The binder covers a surface built around a helix carrying I83, V85, H86, A89, R90, A93 and K94, bordered by strand residues K30 and T32 and by a loop containing K126. This surface belongs to an adenylate/guanylate cyclase domain-containing protein from an unclassified Bradyrhizobium, and the binder is an antibody Fv.

Target sequence: MGNQVWRRLLDNHDQLAKQIVDKHRGNLIKTTGDGILATFDGPGRAVRCALTFAGAAKQIGLSLRLGLHTGEIEVRGGDIGGIAVHAAARVMAKCGAEEVMVSRVVTDLVAGAGLKFDERGVHELKGLPGRWGLFAERIGASFS

Starting antibody: VH: QVQLQESGPGLVKPSQTLSLTCTVSAYSFDFLAEWNWIRQHPGKGLEWIGYIDGLGNINYNPSLKSRVTISRDTSKNQFSLKLSSVTAADTAVYYCARLDMLRGGLSWGQGTTLTVSS VL: DIQMTQSPSSLSASVGDRVTITCRASQNIFNELAWYQQKPGKVPKPLIYSASSLQSGVPSRFSGSGSGTDFTLTISSLQPEDVATYFCHQDYSSPDTFGAGTKLELK

Predicted complex (target, then binder):
Amino acid sequence: MGNQVWRRLLDNHDQLAKQIVDKHRGNLIKTTGDGILATFDGPGRAVRCALTFAGAAKQIGLSLRLGLHTGEIEVRGGDIGGIAVHAAARVMAKCGAEEVMVSRVVTDLVAGAGLKFDERGVHELKGLPGRWGLFAERIGASFS
Amino acid sequence: QVQLQESGPGLVKPSQTLSLTCTVSAYSFDFLAEWNWIRQHPGKGLEWIGYIDGLGNINYNPSLKSRVTISRDTSKNQFSLKLSSVTAADTAVYYCARLDMLRGGLSWGQGTTLTVSS
Amino acid sequence: DIQMTQSPSSLSASVGDRVTITCRASQNIFNELAWYQQKPGKVPKPLIYSASSLQSGVPSRFSGSGSGTDFTLTISSLQPEDVATYFCHQDYSSPDTFGAGTKLELK
């Protein structure tokens, strides 16, 4: 598959990301070839948006990796900051293909929402203190 | 496109402190980035020295941690490296580089040669 | 520290050849691996990020593959301008580490 086909798929990704994030009442900050940076009022909405987005992207041939964490953010012009934003980026970096990966805090906050996550071990995240339990759900491979 | 330019003395005597500055242009310091120092020894591979990130966290290579200081001046769009007690083993080309935390991959500066000579 | 073992240390190939360079991490780094090209007297240039994603402006004859511990950079049809030293780089865990490099020459 050549560069021109891949560029068209990325354009569809950006449009799809905006639509789905808006549908879940999130704020899309930026996109990458493998994922998005967005904010949400609550972790349940964020997880369901991630699963919906990854599922829709798979239907158009994109294999996404998505990472989530929850905490306070700081708005800095057209960008966002704070420890939670760093953590979300580091969690995404640990994510395998076609997975939604989350921190333990997210799993605790969405407990009882019918979402199931596989343990992916304990990790050190660069620039962040402590050790982090990470959990994942595979896109399209989820048993439900 | 980010542009990175190292500046520094070129030649330093043993036991002195090397001081380098990286000027960042066409870009402000963005939050999800690491601002790195990396060096390349003559005839050897690349060695990561450390970074400062958007939170202000600083992380050093343990092999150099006792001698290295990295700092940032956002008002000047600059970040800096100080390496104390230099020896001939510190002779290298020094690069500053930006890592995008969402994608990976370094955008490298021009490099500046440091020679430690008695 | 995560060791990056790169092989071969050097190779010679002819224009049009398929070239394969490998990099092995001493532990799982998932997909947090990048490839750089350094031509003589020049600064390193990014080729591949996240193991398999092609950097903008890099010819499509370059590709990356692998995950976990074993990674490959492939040049599908070698061109004369591809003469360079190639480095892999992990940024999964501090300290960041690089492979020792592969020097690619024309026959």

Numbering runs sequentially along each chain. Structures and outcomes alike are computed, not measured, with each effect judged by comparing predicted interfaces. Every design mutates the parent, meaning the best design so far.

Problem: What does light-chain Y92H, in CDR-L3, do to the starting antibody?

Solution: It comes out ahead in the prediction and becomes the parent. The tyrosine lay against target K94, hydrogen-bonding to it through the backbone, and also bonded to target H123. Histidine gives up H123 but still touches and hydrogen-bonds to K94, which light-chain F30 now reaches too. A smaller polar ring may fit better beside this lysine.

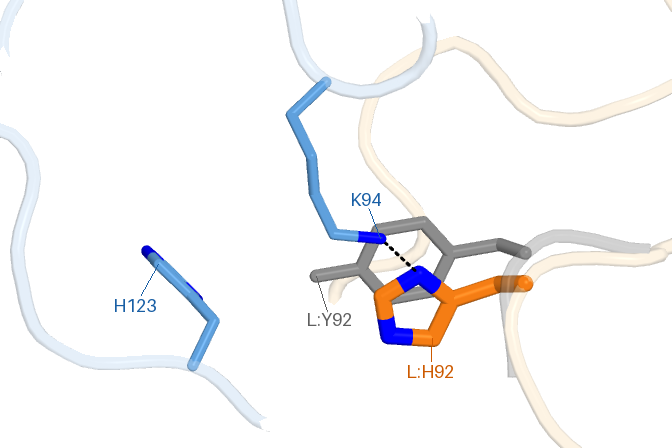
Light-chain Y92H near target K94 and H123, with the old side chain gray, the new one orange and target residues blue. These views use one predicted model apiece and draw its polar contacts as dashes; only those that persist from model to model count as bonds in the text.

Problem: How does heavy-chain F31Y/G54P/L102E fare?

Solution: It falls far behind in the prediction, with no reliable placement on the target. In the parent, heavy-chain F31 rests against target R76, I80 and G81, heavy-chain G54 grazes target H86, and heavy-chain L102 meets target T32. Proline could strain CDR-H2, or glutamate could be costly to bury, but the causes cannot be separated.

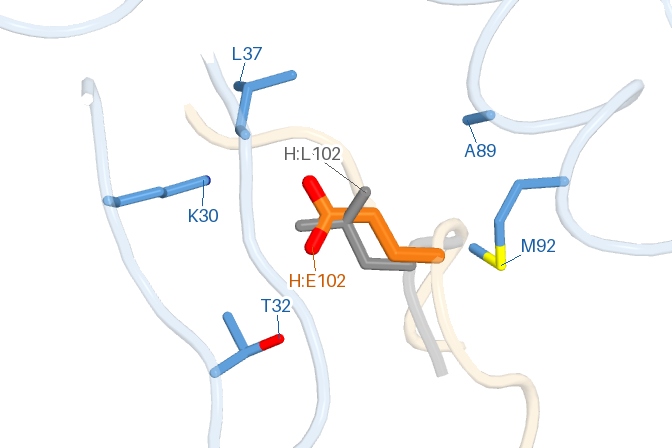
Heavy-chain L102E, laid onto the parent's pose, with target K30, T32, L37, A89 and M92.

Problem: What follows from heavy-chain M101F with light-chain F30K?

Solution: The prediction puts it far behind, and its docking is uncertain. Heavy-chain M101 lies along target H86, A89 and R90, where a rigid ring may fit less well than flexible methionine. Light-chain F30 touches target K94 and H123, so lysine there could bring like charges together.

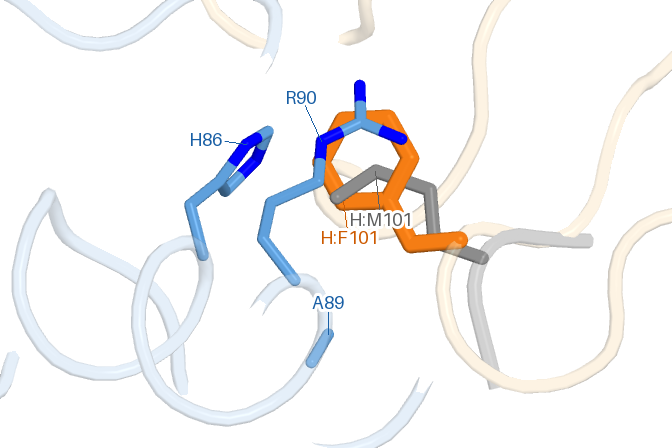
Heavy-chain M101F, laid onto the parent's pose, with target H86, A89 and R90.

Problem: Where does heavy-chain L32N/L55F with light-chain Y49F land?

Solution: Far behind in the prediction, without a dependable pose. Heavy-chain L32 covers target L37, V85, H86 and A89, a largely nonpolar patch that probably suits asparagine poorly. Heavy-chain L55 fits against target G82, I83 and H86, while light-chain Y49 hydrogen-bonds to target D34 through a hydroxyl that phenylalanine lacks.

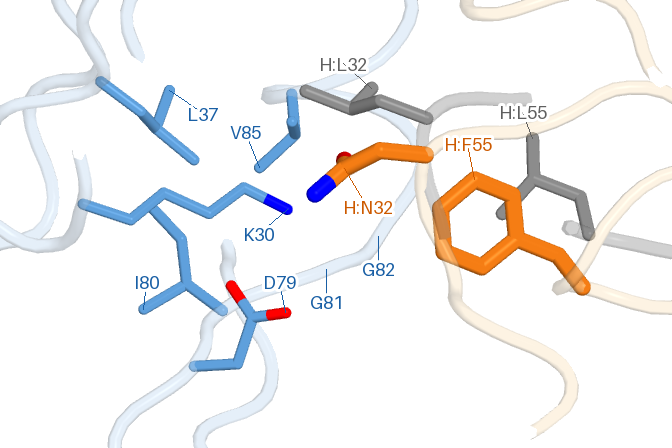
Heavy-chain L32N/L55F with target K30, L37, D79, I80, G81, G82 and V85.

Problem: What happens with heavy-chain F31Y/G54Y and light-chain S50F?

Solution: This design also comes out far behind, and the prediction cannot settle its position. Large rings replace heavy-chain G54, near target H86, and light-chain S50, which hydrogen-bonds to target R65. Crowding is plausible, though the added hydroxyl at heavy-chain 31 may also contribute.

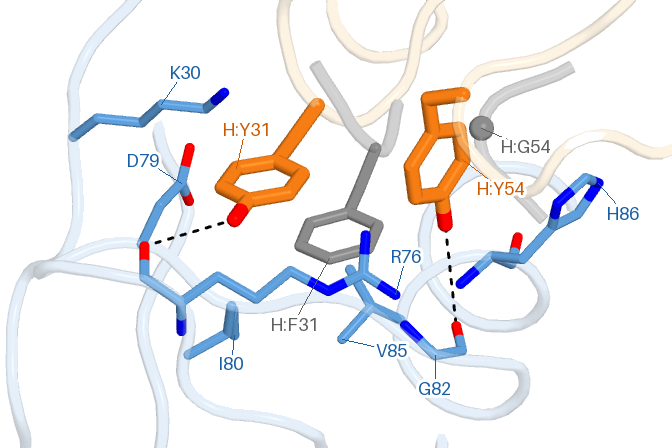
Heavy-chain F31Y/G54Y with target K30, R76, D79, I80, G82, V85 and H86.

Problem: How do the smaller side chains of heavy-chain F31V/L55S compare?

Solution: They leave the design far behind in the prediction, with no trustworthy pose. The original residues together cover target I80 through I83, so shrinking both probably removes much of the fit at the start of the helix.

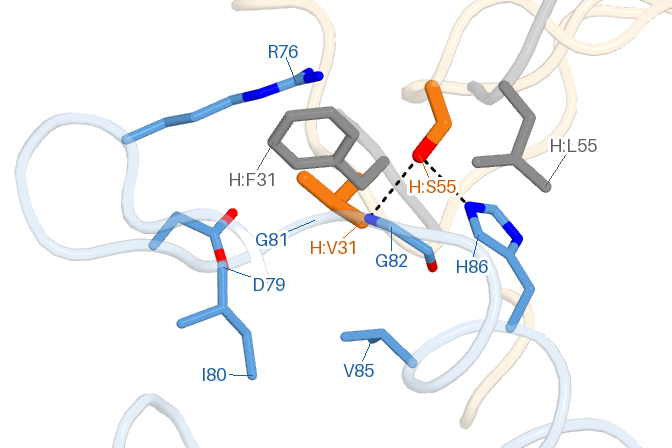
Heavy-chain F31V/L55S with target R76, D79, I80, G81, G82, V85 and H86.

Problem: What about heavy-chain F31Y/M101I with light-chain Q55E?

Solution: It comes out behind in the prediction. Heavy-chain Y31 adds hydrogen bonds to target E74 and R76, but heavy-chain I101 keeps only target R90, losing H86 and A89. Light-chain 55 has no lasting contact either way. Lost helix coverage, along with the light-chain Y49 and S50 hydrogen bonds, may outweigh the gains.

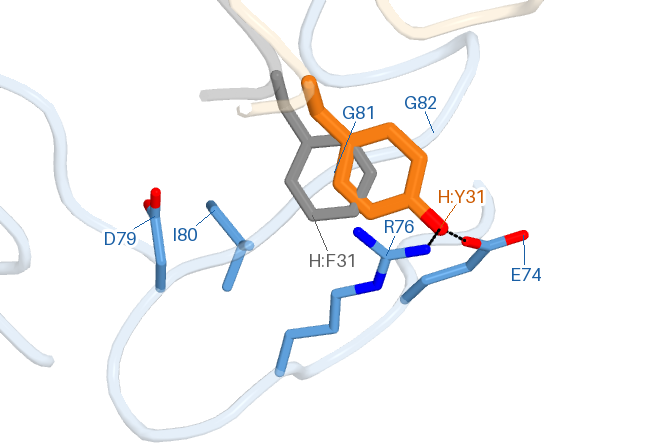
Heavy-chain F31Y with target E74, R76, D79, I80, G81 and G82.

Problem: How does heavy-chain Y51L/L102D with light-chain S50T perform?

Solution: The prediction leaves it far behind and gives no convincing complex. It removes the heavy-chain ring lying against target K126, puts a charge where leucine met target T32, and adds a branch to the light-chain serine bonded to target R65. Any of these could be responsible.

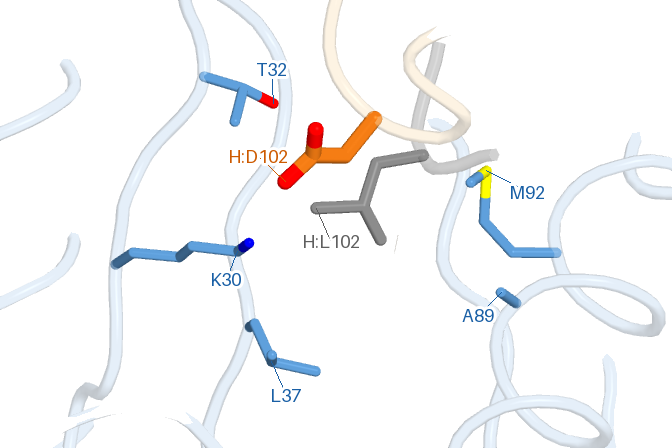
Heavy-chain L102D, laid onto the parent's pose, with target K30, T32, L37, A89 and M92.

Problem: What is the effect of light-chain D96K alone?

Solution: The charge reversal comes out behind in the prediction. Aspartate formed a salt bridge with target K126, whereas lysine finds no stable partner. Light-chain D91 picks up a bridge to K126, apparently without making up the loss.

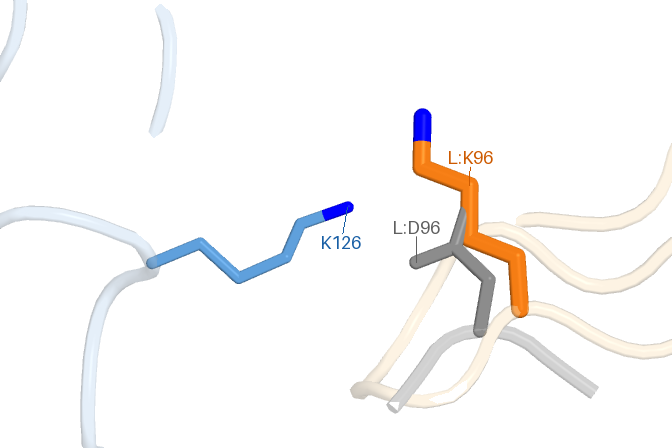
Light-chain D96K with target K126.

Problem: What results from heavy-chain F31E with light-chain E32R/H92E?

Solution: This design comes out ahead in the prediction and becomes the parent. Heavy-chain E31 trades the ring's contact with target R76 for a salt bridge, and its hydrogen bonds reach target H86 and the G82 backbone. Light-chain E92 takes over the salt bridge to target K94 from light-chain 32, whose new arginine still touches target A93 but sits near the like-charged R90. The acids plausibly outweigh that repulsion, although no mutation is tested alone.

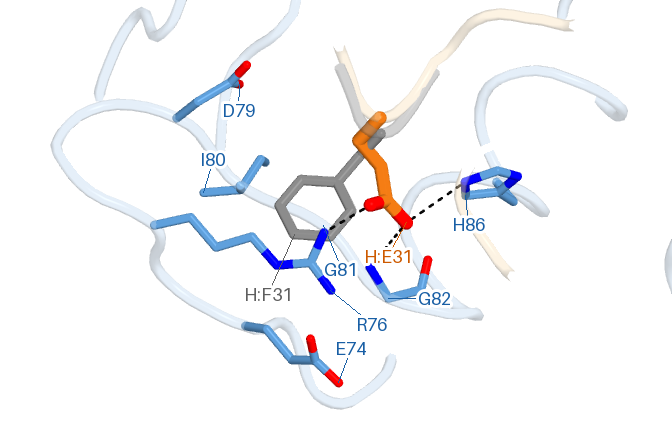
Heavy-chain F31E with target E74, R76, D79, I80, G81, G82 and H86.

Problem: What does heavy-chain G54Y with light-chain S53Y do?

Solution: It drops far behind in the prediction, with its placement unresolved. Light-chain S53 hydrogen-bonded to target D34, and heavy-chain G54 only brushed target H86. Either site may lack room for tyrosine.

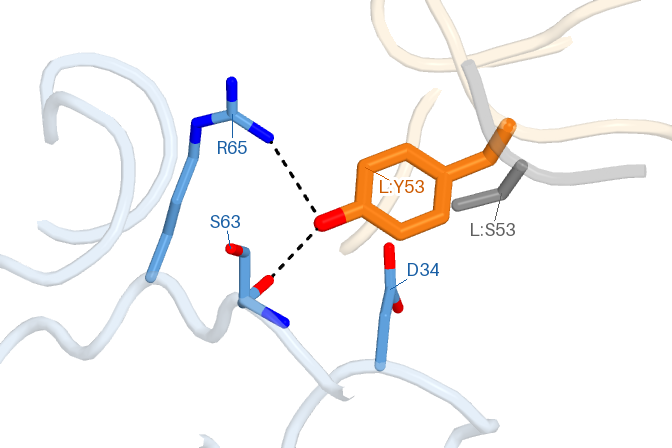
Light-chain S53Y with target D34, S63 and R65.

Problem: How does heavy-chain L32N fare alongside light-chain Y49S?

Solution: The pair comes out behind in the prediction. Asparagine exchanges leucine's contact with target V85 and H86 for a hydrogen bond to the I80 backbone, and heavy-chain E31 loses part of its hold on H86. Light-chain 49 gives up only a faint touch on target D34, so the heavy-chain mutation seems the likelier cause.

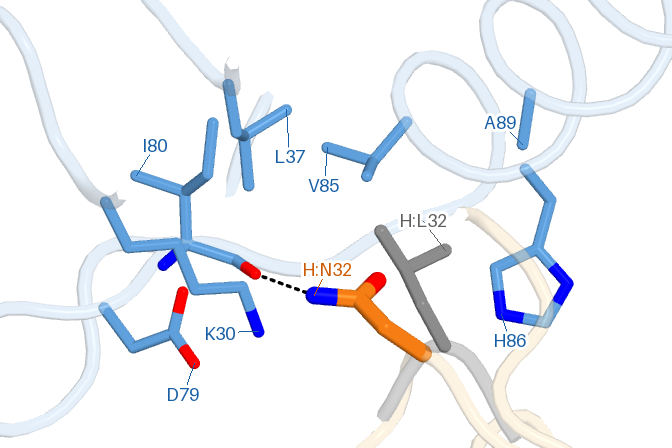
Heavy-chain L32N with target K30, L37, D79, I80, V85, H86 and A89.

Problem: What comes of light-chain Y49F/S53R/L54V?

Solution: It finishes about level in the prediction, so the parent stays. Light-chain R53 replaces serine's hydrogen bond to target D34 with a salt bridge and bonds to the target S63 backbone. Neither light-chain F49 nor V54 holds a contact, and heavy-chain N57 eases away from target G127. The contacts do not explain why the new bridge brings no net gain.

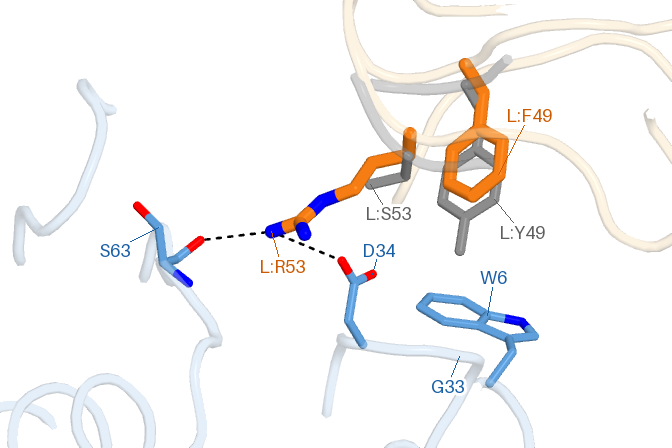
Light-chain S53R/Y49F with target W6, G33, D34 and S63.

Problem: Where does heavy-chain L55V with light-chain S53D/D96S stand?

Solution: Behind the parent in the prediction. Heavy-chain V55 preserves the contacts with target G82, I83 and H86. However, light-chain D53 loses the bond to target D34, a fellow acid, and light-chain S96 loses the bridge to target K126. That second loss echoes light-chain D96K and probably contributes.

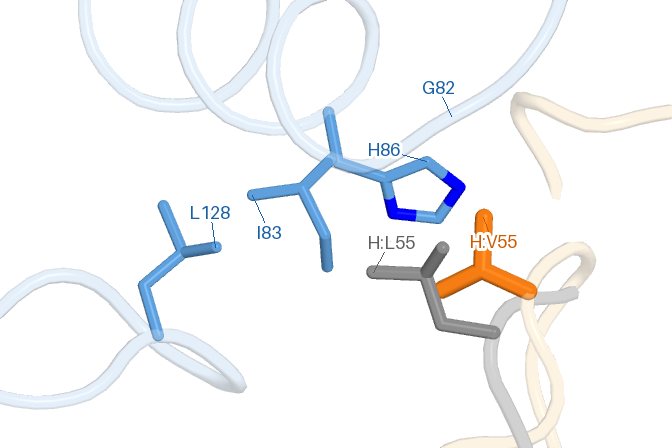
Heavy-chain L55V with target G82, I83, H86 and L128.

Problem: What is the result of heavy-chain E31Y/D53N/L102F?

Solution: The prediction places it far behind. Heavy-chain F102 extends leucine's reach from target A89 and M92 to T32, I36 and L37, and heavy-chain N53 bonds to the target G127 backbone. But heavy-chain Y31, despite bonding to target E74, gives up the R76 salt bridge and some hydrogen bonding around G82 and H86. That network may matter more than the added surface.

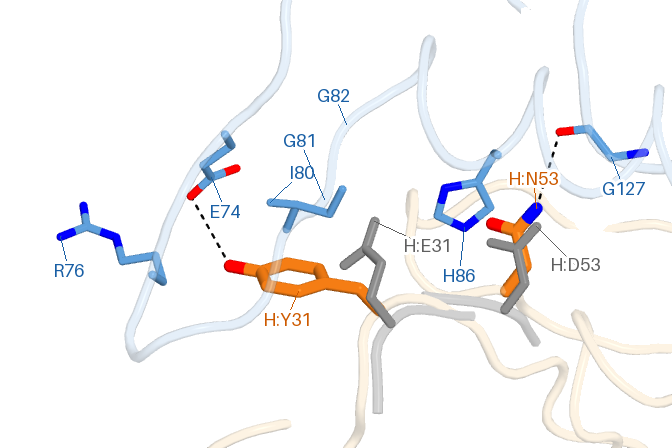
Heavy-chain E31Y/D53N with target E74, R76, I80, G81, G82, H86 and G127.

Problem: How does heavy-chain Y51W with light-chain N31A compare?

Solution: It comes out ahead in the prediction and is carried forward. Both positions keep their partners, heavy-chain W51 against target K126 and light-chain A31 against target R65, while light-chain R32 is no longer close to target R90. A broader ring along the lysine or reduced repulsion could help, but the two mutations are not tested separately.

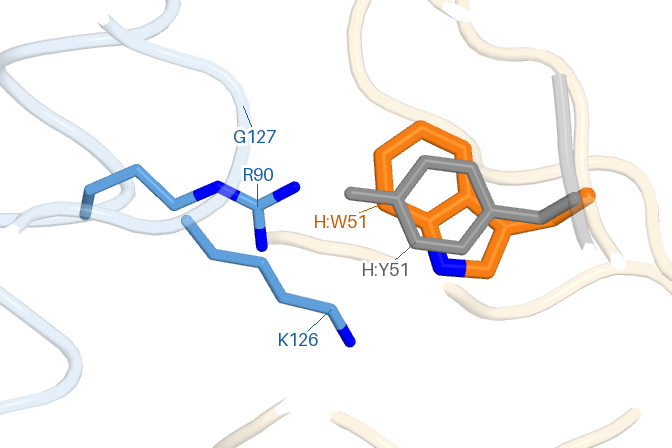
Heavy-chain Y51W with target R90, K126 and G127.

This last design is the best overall, carrying heavy-chain F31E/Y51W and light-chain N31A/E32R/Y92E. It comes out far ahead of the start in the prediction, with a moderately confident interface.

Final antibody: VH: QVQLQESGPGLVKPSQTLSLTCTVSAYSFDELAEWNWIRQHPGKGLEWIGWIDGLGNINYNPSLKSRVTISRDTSKNQFSLKLSSVTAADTAVYYCARLDMLRGGLSWGQGTTLTVSS VL: DIQMTQSPSSLSASVGDRVTITCRASQNIFARLAWYQQKPGKVPKPLIYSASSLQSGVPSRFSGSGSGTDFTLTISSLQPEDVATYFCHQDESSPDTFGAGTKLELK

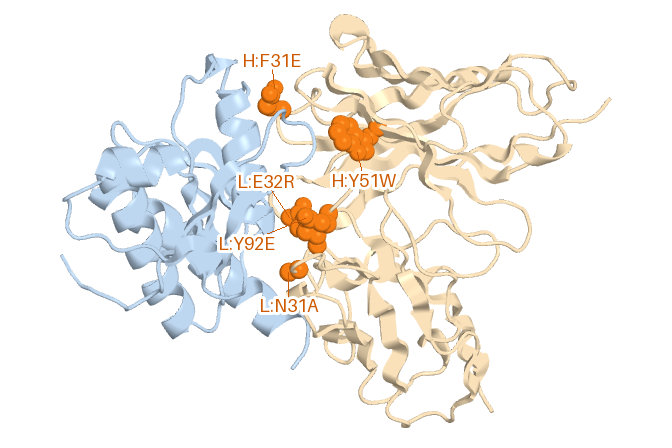
The whole final complex, with the target pale blue, the binder pale orange and side chains that differ from the start as orange spheres.

The predictions favor acids facing this target's basic residues: heavy-chain E31 at R76, heavy-chain E34 at R90 and K126, light-chain E92 at K94, and light-chain D96 at K126, the only one of these acids tested alone. They also favor an aromatic ring at heavy-chain 51 against target K126, and aliphatic side chains on and beside the helix, namely heavy-chain L32, L55, M101 and L102.

The predictions argue most directly against losing the acid at light-chain 96. On weaker evidence from combined mutations, they disfavor tyrosine at heavy-chain 31, asparagine at heavy-chain 32, acids at heavy-chain 102, and replacing the glycine at heavy-chain 54 or the serine at light-chain 50. Extra contacts elsewhere do not appear to repay disturbing the target's helix or its basic residues.